# Reading the interface between a minibinder and TnpV

The target is the TnpV protein from Bacillota, possibly a single domain of it: MTLFEELGVEYKEVDGILYPLLSVDEAEYNLTDIGKYGRMWLRYMEENKPSGYRHMARMGQLKKQAEAINEEAYERLDNIEETWLKKHMTGKKKTFMEQLYLRNQARAMAEEIVINEIVFKCR

The starting design is a minibinder of 66 residues: ENVILKYRKELNELLEKAVKKAGEEFAKLYFKMVAILEDPSLSDEEMDKKMKEASKEFRELLEKNQ

The two are predicted to dock like this:
Amino acid sequence: MTLFEELGVEYKEVDGILYPLLSVDEAEYNLTDIGKYGRMWLRYMEENKPSGYRHMARMGQLKKQAEAINEEAYERLDNIEETWLKKHMTGKKKTFMEQLYLRNQARAMAEEIVINEIVFKCR
Amino acid sequence: ENVILKYRKELNELLEKAVKKAGEEFAKLYFKMVAILEDPSLSDEEMDKKMKEASKEFRELLEKNQ
Repeated sequence: MTLFEELGVEYKEVDGILYPLLSVDEAEYNLTDIGKYGRMWLRYMEENKPSGYRHMARMGQLKKQAEAINEEAYERLDNIEETWLKKHMTGKKKTFMEQLYLRNQARAMAEEIVINEIVFKCR
Repeated sequence: ENVILKYRKELNELLEKAVKKAGEEFAKLYFKMVAILEDPSLSDEEMDKKMKEASKEFRELLEKNQ
């Protein structure tokens, strides 16, 4: 049993050869893992507070902060959507297309609020 | 204006025009456009390009079904 197997390191098999999944250059992949709103926030910070952005990059805090922003954004988004839909998805039966339209209305309204109140905010 | 907000508004307007039509094709286009808007890997330029193409498809379908 190798040291990697004892540590629980994942492997990728290529042509019958196992390669340990060890990467120090996953910055781009990690940025996609932080979610849509996390990436939007990072771009916003880089454009509007570049010295603060660089400081957080040097301190290794960009990913953690972006993930927190993304989680906060989706939590708020879901709450706004759910509240709106409780008020508007009632009454007589709606067709599939009518339900899609109402759900998109809720998302459009909630997303505008969340982007302006949570995502486009320097920290 | 932010590109996501721009195209979310446009998608809402397109759906409003399609809401009374029976159509799996409209639903497929809707979900295609939503997938683009929710893709965290897209830059603003990539999203703009993909949404312009998808919106064109949606508008063509609306014209076909007038």

The site is mostly helical. At one end, target F96, M97, L100 and Y101 offer a nonpolar surface; further along come the polar N104 and the charged R107 and E111, then I115. Target K36, R39 and R43 form a basic flank. The binder lays its first two helices across this surface, and the loop into its third helix reaches the flank. All structures and outcomes here are computed predictions, and none comes from an experiment.

## Around target E111

Step 1 pairs L5→H with L42→R. Binder L5 rests against target E111, E112 and I115, while the loop residue L42 only grazes target R43. The variant ranks far lower, with no reliable placement on the target. A polar ring may be a poor substitute for leucine beside target I115, though the arginine could also be responsible.

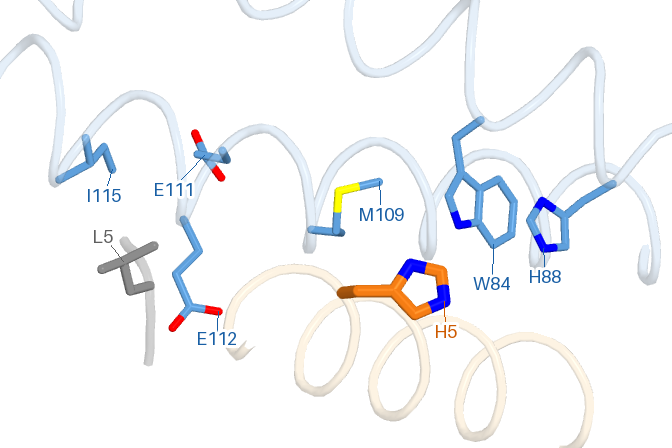
L5→H overlaid on the earlier pose, with the old side chain gray, the new one orange, and target residues including E111, E112 and I115 blue. Here and below, any dashes link polar atoms that lie close in one sampled model; the discussion ignores those that don't recur across predictions.

Step 2 makes I4→Q and D44→E. Binder I4 lies against target K36 and M40, and D44 forms a salt bridge with target R43. Predicted affinity is about the same, so the starting design stays. Q4 contacts target K36 and I115 and hydrogen-bonds to E111, whereas binder E44 loses the bridge. New hydrogen bonds, including ones from binder R8 and N12, may offset that loss.

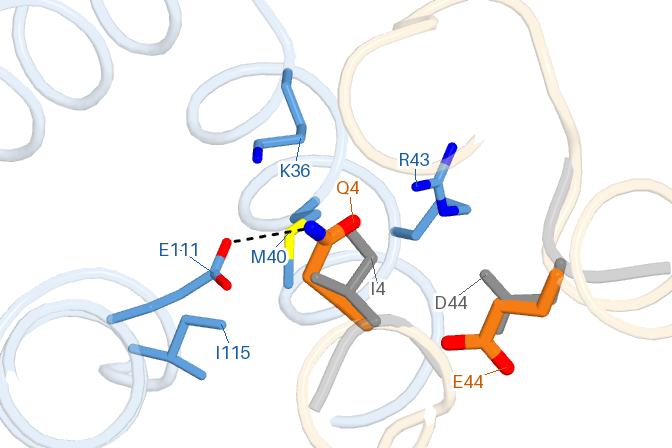
I4→Q and D44→E, with target K36, M40, R43, E111 and I115.

Step 3 is R8→K. The binder's arginine lies along target R107 and A108 and pairs with E111, close to the positive charges of K36 and R107. Computed binding goes down sharply, and no dependable pose emerges. Since lysine keeps the charge, arginine's reach or its broad, hydrogen-bonding guanidinium group probably matters here.

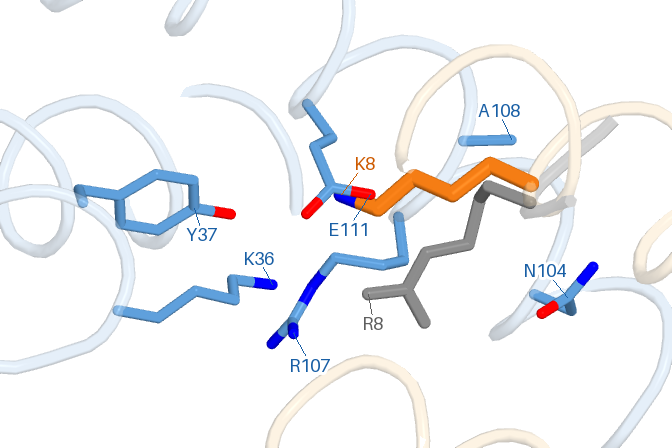
R8→K overlaid on the earlier pose, near target K36, N104, R107 and E111.

## The Y101 patch and the binder's turns

Step 4 combines E16→Q and S41→N. Binder E16 leans on target Y101, and S41, in the loop, brushes target T32 and R39. The result is a predicted gain and becomes the best design so far. Both new residues keep the old contacts, which leaves the gain unexplained. Removing a negative charge in the neighbourhood of target E98 might help, but neither mutation is tested alone.

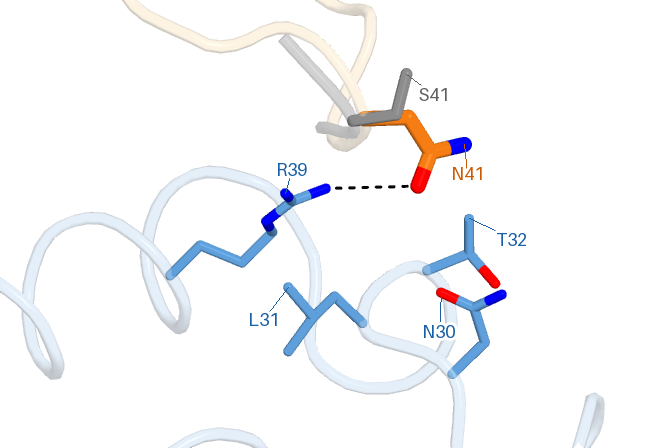
S41→N beside target N30, L31, T32 and R39.

Step 5 tries G23→S at the start of the binder's second helix, where glycine makes only glancing contact with target M97. The predicted loss is large, and the complex cannot be modelled with confidence. So slight a contact hardly accounts for this; the turn may need a backbone conformation that glycine adopts more easily.

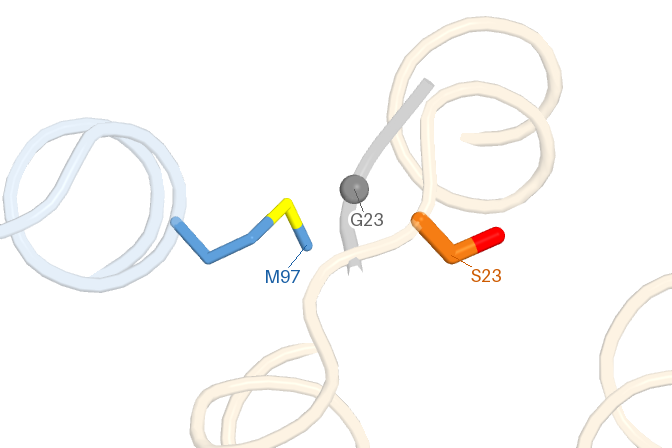
G23→S near target M97.

Step 6 brings I4→R and V19→S. Binder I4 touches target K36 and M40, and V19 sits against target E98. The modelled interaction gets much weaker, leaving no trustworthy pose. Arginine could be repelled by target K36, or serine could take away useful nonpolar surface, and the two effects cannot be separated.

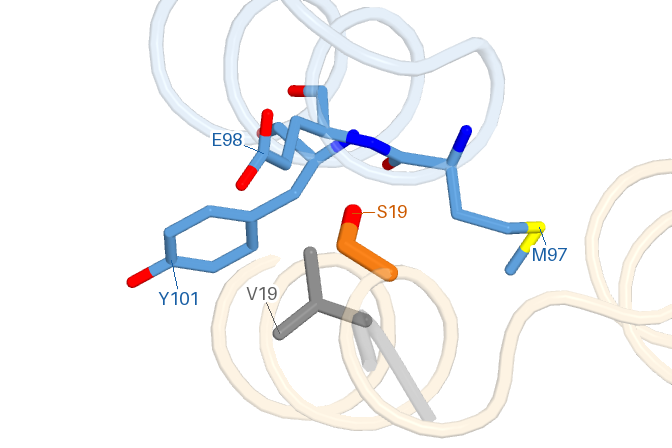
V19→S overlaid on the earlier pose, with target M97, E98 and Y101.

In step 7, L15→Q comes with N41→G. Binder L15 nestles among target L100, Y101 and N104, while N41 skims target T32 and R39. Predicted affinity falls steeply, and the binder's position becomes uncertain. Burying an amide in a largely nonpolar patch may be costly, and glycine may also loosen the loop.

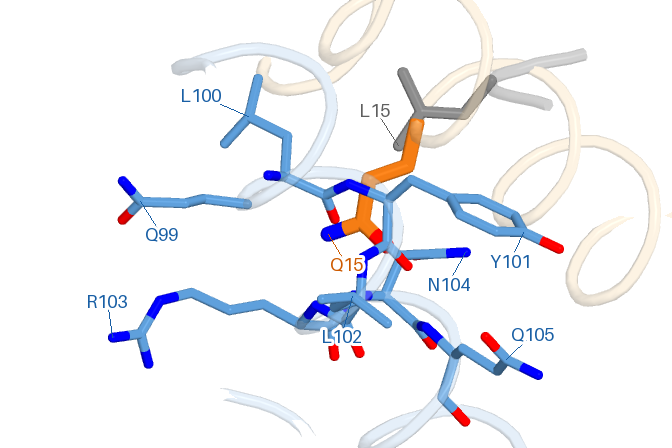
L15→Q overlaid on the earlier pose, among target residues including L100, Y101 and N104.

Step 8 makes L37→K, near the end of the second helix, where the binder's leucine has a backbone hydrogen bond with target K36. The design ranks much lower and has no convincing pose. Lysine could make the same backbone bond, so the likelier trouble is a positive charge near the basic flank, or lost packing within the binder.

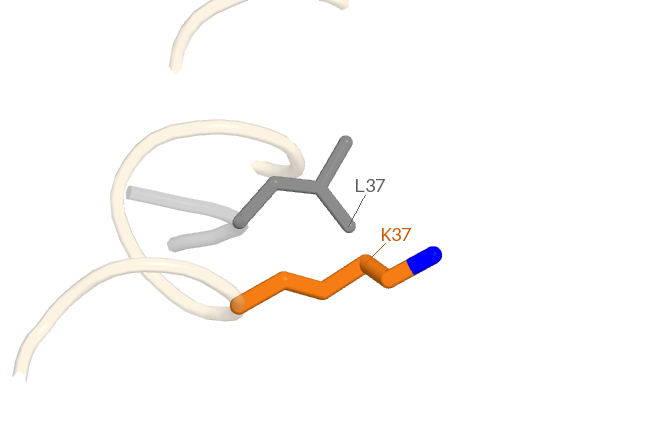
L37→K overlaid on the earlier pose, with no target residue close enough to draw.

Step 9 introduces A18→V and L42→W. Binder A18 just reaches target M97, and L42 has no consistent partner on the target. Computed binding drops a long way, again without a reliable pose. The contacts offer little explanation, though either larger side chain might disturb the binder's own fold.

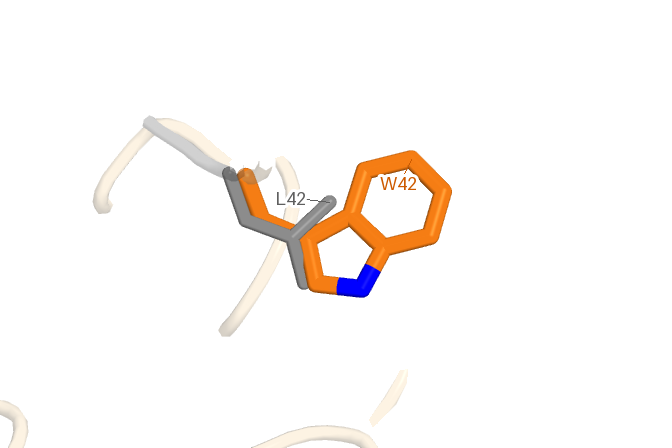
L42→W overlaid on the earlier pose, with no target residue in drawing range.

Step 10 tests V19→I, adding one carbon to the binder residue that meets target E98. The ranking hardly moves, and valine is retained. I19 reaches target Y101 as well as E98, binder I4 picks up target E111, and binder R8 hydrogen-bonds to target N104. Evidently there is room for a larger aliphatic group, but added contacts need not bring a predicted gain.

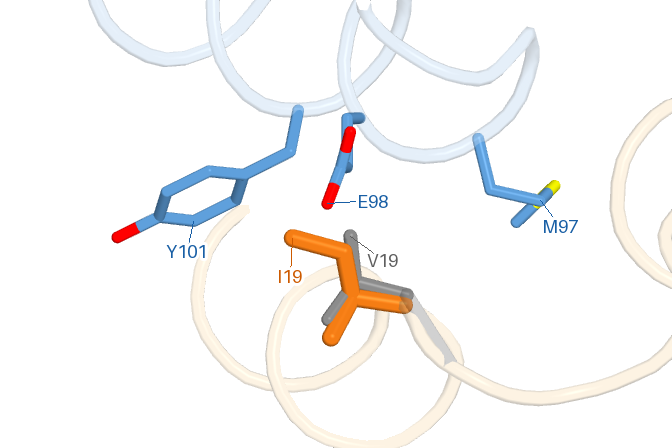
V19→I with target M97, E98 and Y101.

## The second helix and the loop beyond it

Step 11 is V34→T, at a binder position with no persistent target contact. The modelled interaction gets stronger, and this is now the best design so far. T34 only grazes target L22, but binder I4 now meets target E111 and binder F31 meets target F96. Threonine keeps valine's branched shape while swapping a methyl for a hydroxyl, so the benefit may be indirect, through a small change in how the helices sit.

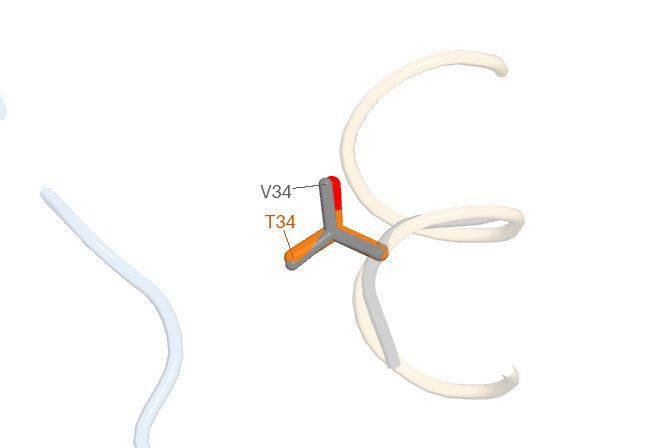
V34→T, with the old binder overlaid on the new pose and no target residue close enough to draw.

Step 12 makes A27→I. The binder's alanine is at the very edge of contact with target F4, F96, M97 and L100. Predicted affinity rises, and the mutation is carried forward. I27 presses against target F96 and L100, although binder F31 loses its contact with F96. The larger hydrophobic side chain plausibly fills space that a methyl group leaves open.

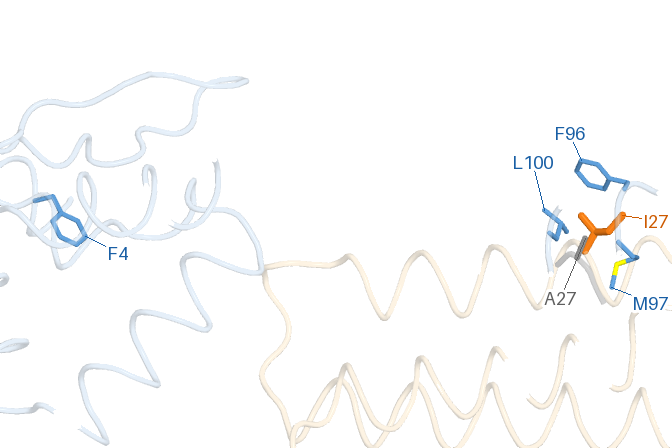
A27→I facing target F4, F96, M97 and L100.

Step 13 combines T34→V, P40→A and N41→G. Binder T34 has no lasting target contact. P40 rests on target G35 and K36 and has a backbone hydrogen bond with R39, to which binder N41 now also hydrogen-bonds. A large predicted loss follows, with no credible pose. The reversal undoes an earlier gain, and removing proline while adding glycine may leave the loop too flexible, but the share of each is unknown.

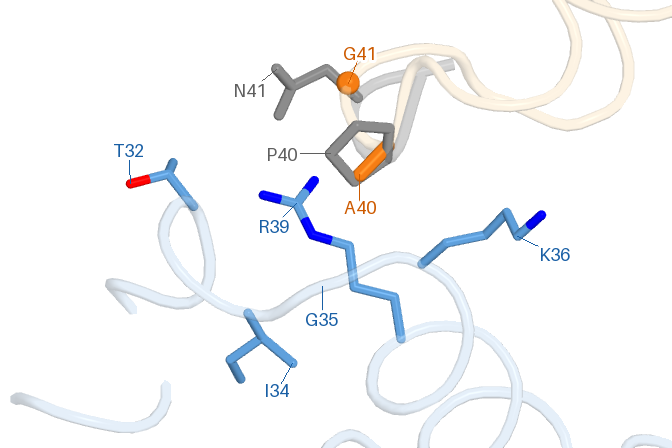
P40→A and N41→G overlaid on the earlier pose, near target T32, G35, K36 and R39.

## Nonpolar contacts from target F96 to F120

Step 14 pairs L5→I with L15→F. Binder L5 covers target E111, E112 and I115, and L15 contacts target Y101 and N104. This variant ranks far below the best design so far. I5 retains only target I115, F15 trades target N104 for L100, and binder I4 leaves target K36. Isoleucine's branching may shorten its useful reach, or the phenyl ring may be too bulky; hydrophobicity alone seems insufficient.

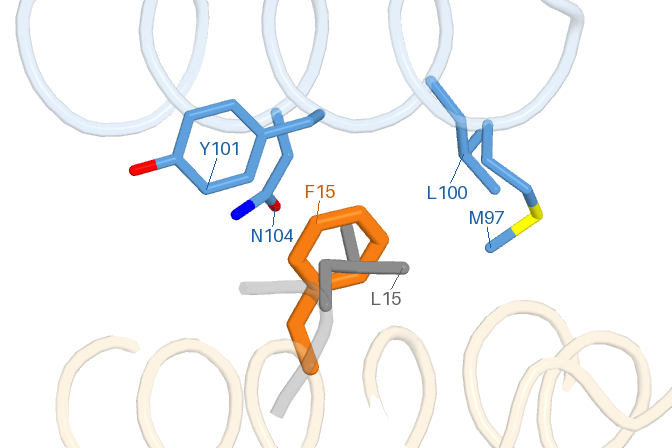
L15→F with target M97, L100, Y101 and N104.

Step 15 makes L15→A by itself, trimming the binder side chain that meets target Y101 and N104. Computed binding is essentially unchanged, and leucine stays. A15 still touches target Y101. Binder A18 and Y30 take over from F26 on target M97, and Y30 hydrogen-bonds to the backbone of target L100. The neighbours appear able to compensate for a smaller residue.

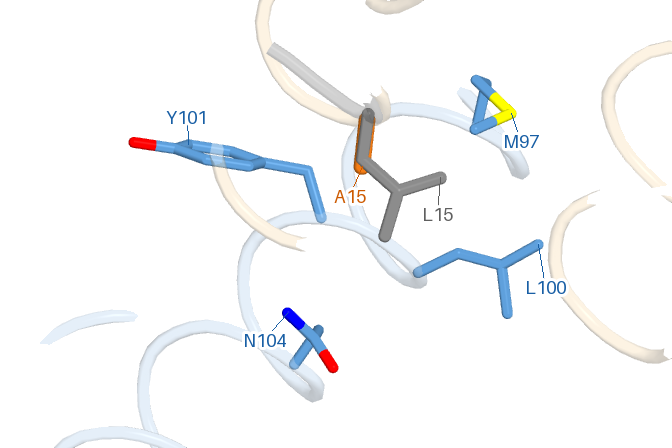
L15→A with target M97, L100, Y101 and N104.

Step 16 tries N2→F and I27→A. Binder N2 lies against target F120, and I27 against target F96 and L100. The modelled interaction gets far weaker. F2 adds target M40, while A27 is left with marginal contacts and binder F31 moves onto target F96 and L100. Binder N12 also loses its hydrogen bond to the backbone of target Q105, and binder P40 leaves target K36. Giving up isoleucine may contribute, as may a shift caused by the new phenylalanine.

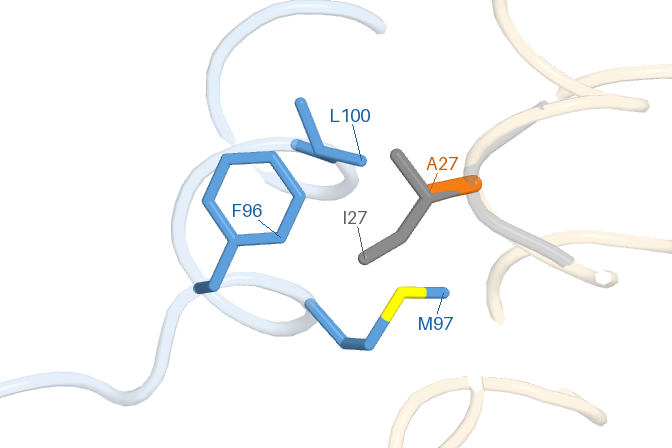
I27→A near target F96, M97 and L100, with the old binder overlaid on the new pose.

Step 17 tries V19→L, A22→P and I27→A. Binder V19 now touches target E98 and Y101, A22 sits in a loop without steady target contact, and I27 meets target F96 and L100. Computed binding goes up, and all three mutations enter the best design so far. L19 keeps valine's partners, P22 stays clear of the target, and A27 contacts target F96. Elsewhere, binder I4 trades target M40 for I115, while binder R8 settles against target E111 and away from the like charge of K36. Leucine may fit better, or proline may stiffen the turn, enough to make the isoleucine dispensable; no single mutation can take the credit.

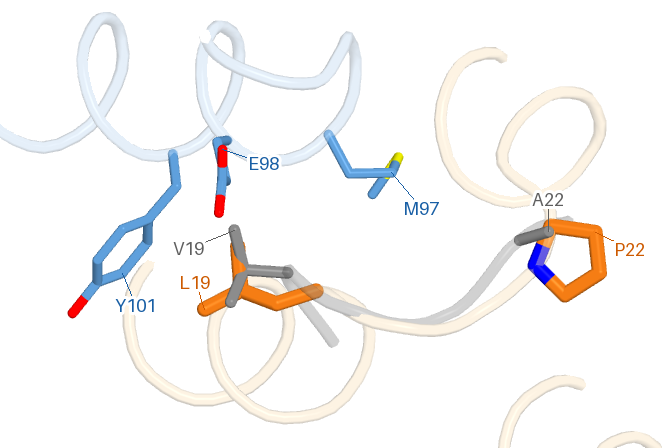
V19→L and A22→P, with target M97, E98 and Y101.

## Around target N104

Step 18 is Y30→N, replacing a binder ring that lies across target L100 and N104. Predicted affinity holds about level, and tyrosine is kept. N30 touches only target L100. Binder R8 loses its hydrogen bond to target N104, while binder N12 regains one to the backbone of target Q105. These exchanges may roughly cancel, and the ring does not seem essential.

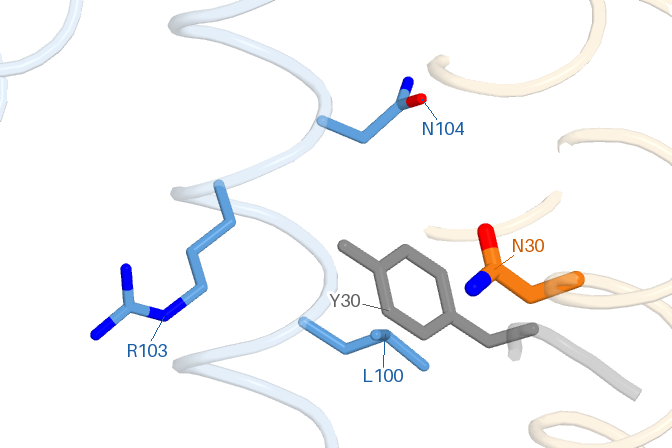
Y30→N beside target L100, R103 and N104.

Step 19 makes R8→T. Here the binder's arginine hydrogen-bonds to target N104, runs along R107 and A108, and forms a salt bridge with E111. The variant ranks lower and is set aside. T8 still touches target A108 and has a backbone hydrogen bond with N104, but a hydrogen bond replaces the salt bridge to E111. A new bridge from binder K9 to target E112 may soften the loss. Threonine costs less than lysine did, albeit in a different background, which again suggests that charge alone does not explain arginine's advantage.

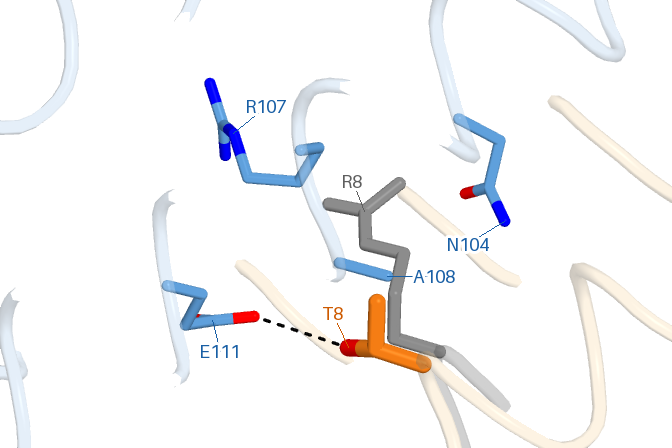
R8→T with target N104, R107, A108 and E111.

## The interface as a whole

The best design overall comes from step 17 and ranks far higher than the start. It carries E16→Q, V19→L, A22→P, V34→T and S41→N, and its interface is predicted with confidence.

Its sequence is: ENVILKYRKELNELLQKALKKPGEEFAKLYFKMTAILEDPNLSDEEMDKKMKEASKEFRELLEKNQ

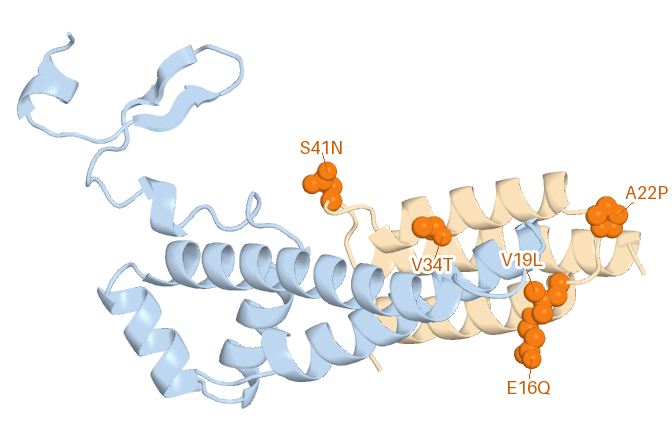
The whole final complex, with the target pale blue, the binder pale orange and side chains that differ from the start as orange spheres.

The predictions favor a binder whose first helix carries much of the interface. The clearest preference is for arginine at binder position 8, spanning target N104 and E111. Leucine at 5, against target I115, and an aliphatic residue at 19, against target E98 and Y101, also look useful, although the losses there come from paired mutations. Binder position 15 accepts leucine or alanine, while glutamine and phenylalanine appear only in pairs that rank far lower. Glutamine seems tolerated at 4, and asparagine at 30.

On the binder's second helix, the predictions favor threonine at 34 and a nonpolar residue at 27 facing target F96, with the best size depending on the other mutations. Along the polar edge, the best design keeps binder E38 paired with target R107, P40 bonded through the backbone to target R39, and D44 paired with target R43, though that last bridge appears replaceable. The substitutions most clearly disfavored are lysine at binder positions 8 and 37 and serine at 23. Combinations that put glycine at 41 or replace L42 also fare badly, so residues with little target contact deserve as much care as those at the centre of the site.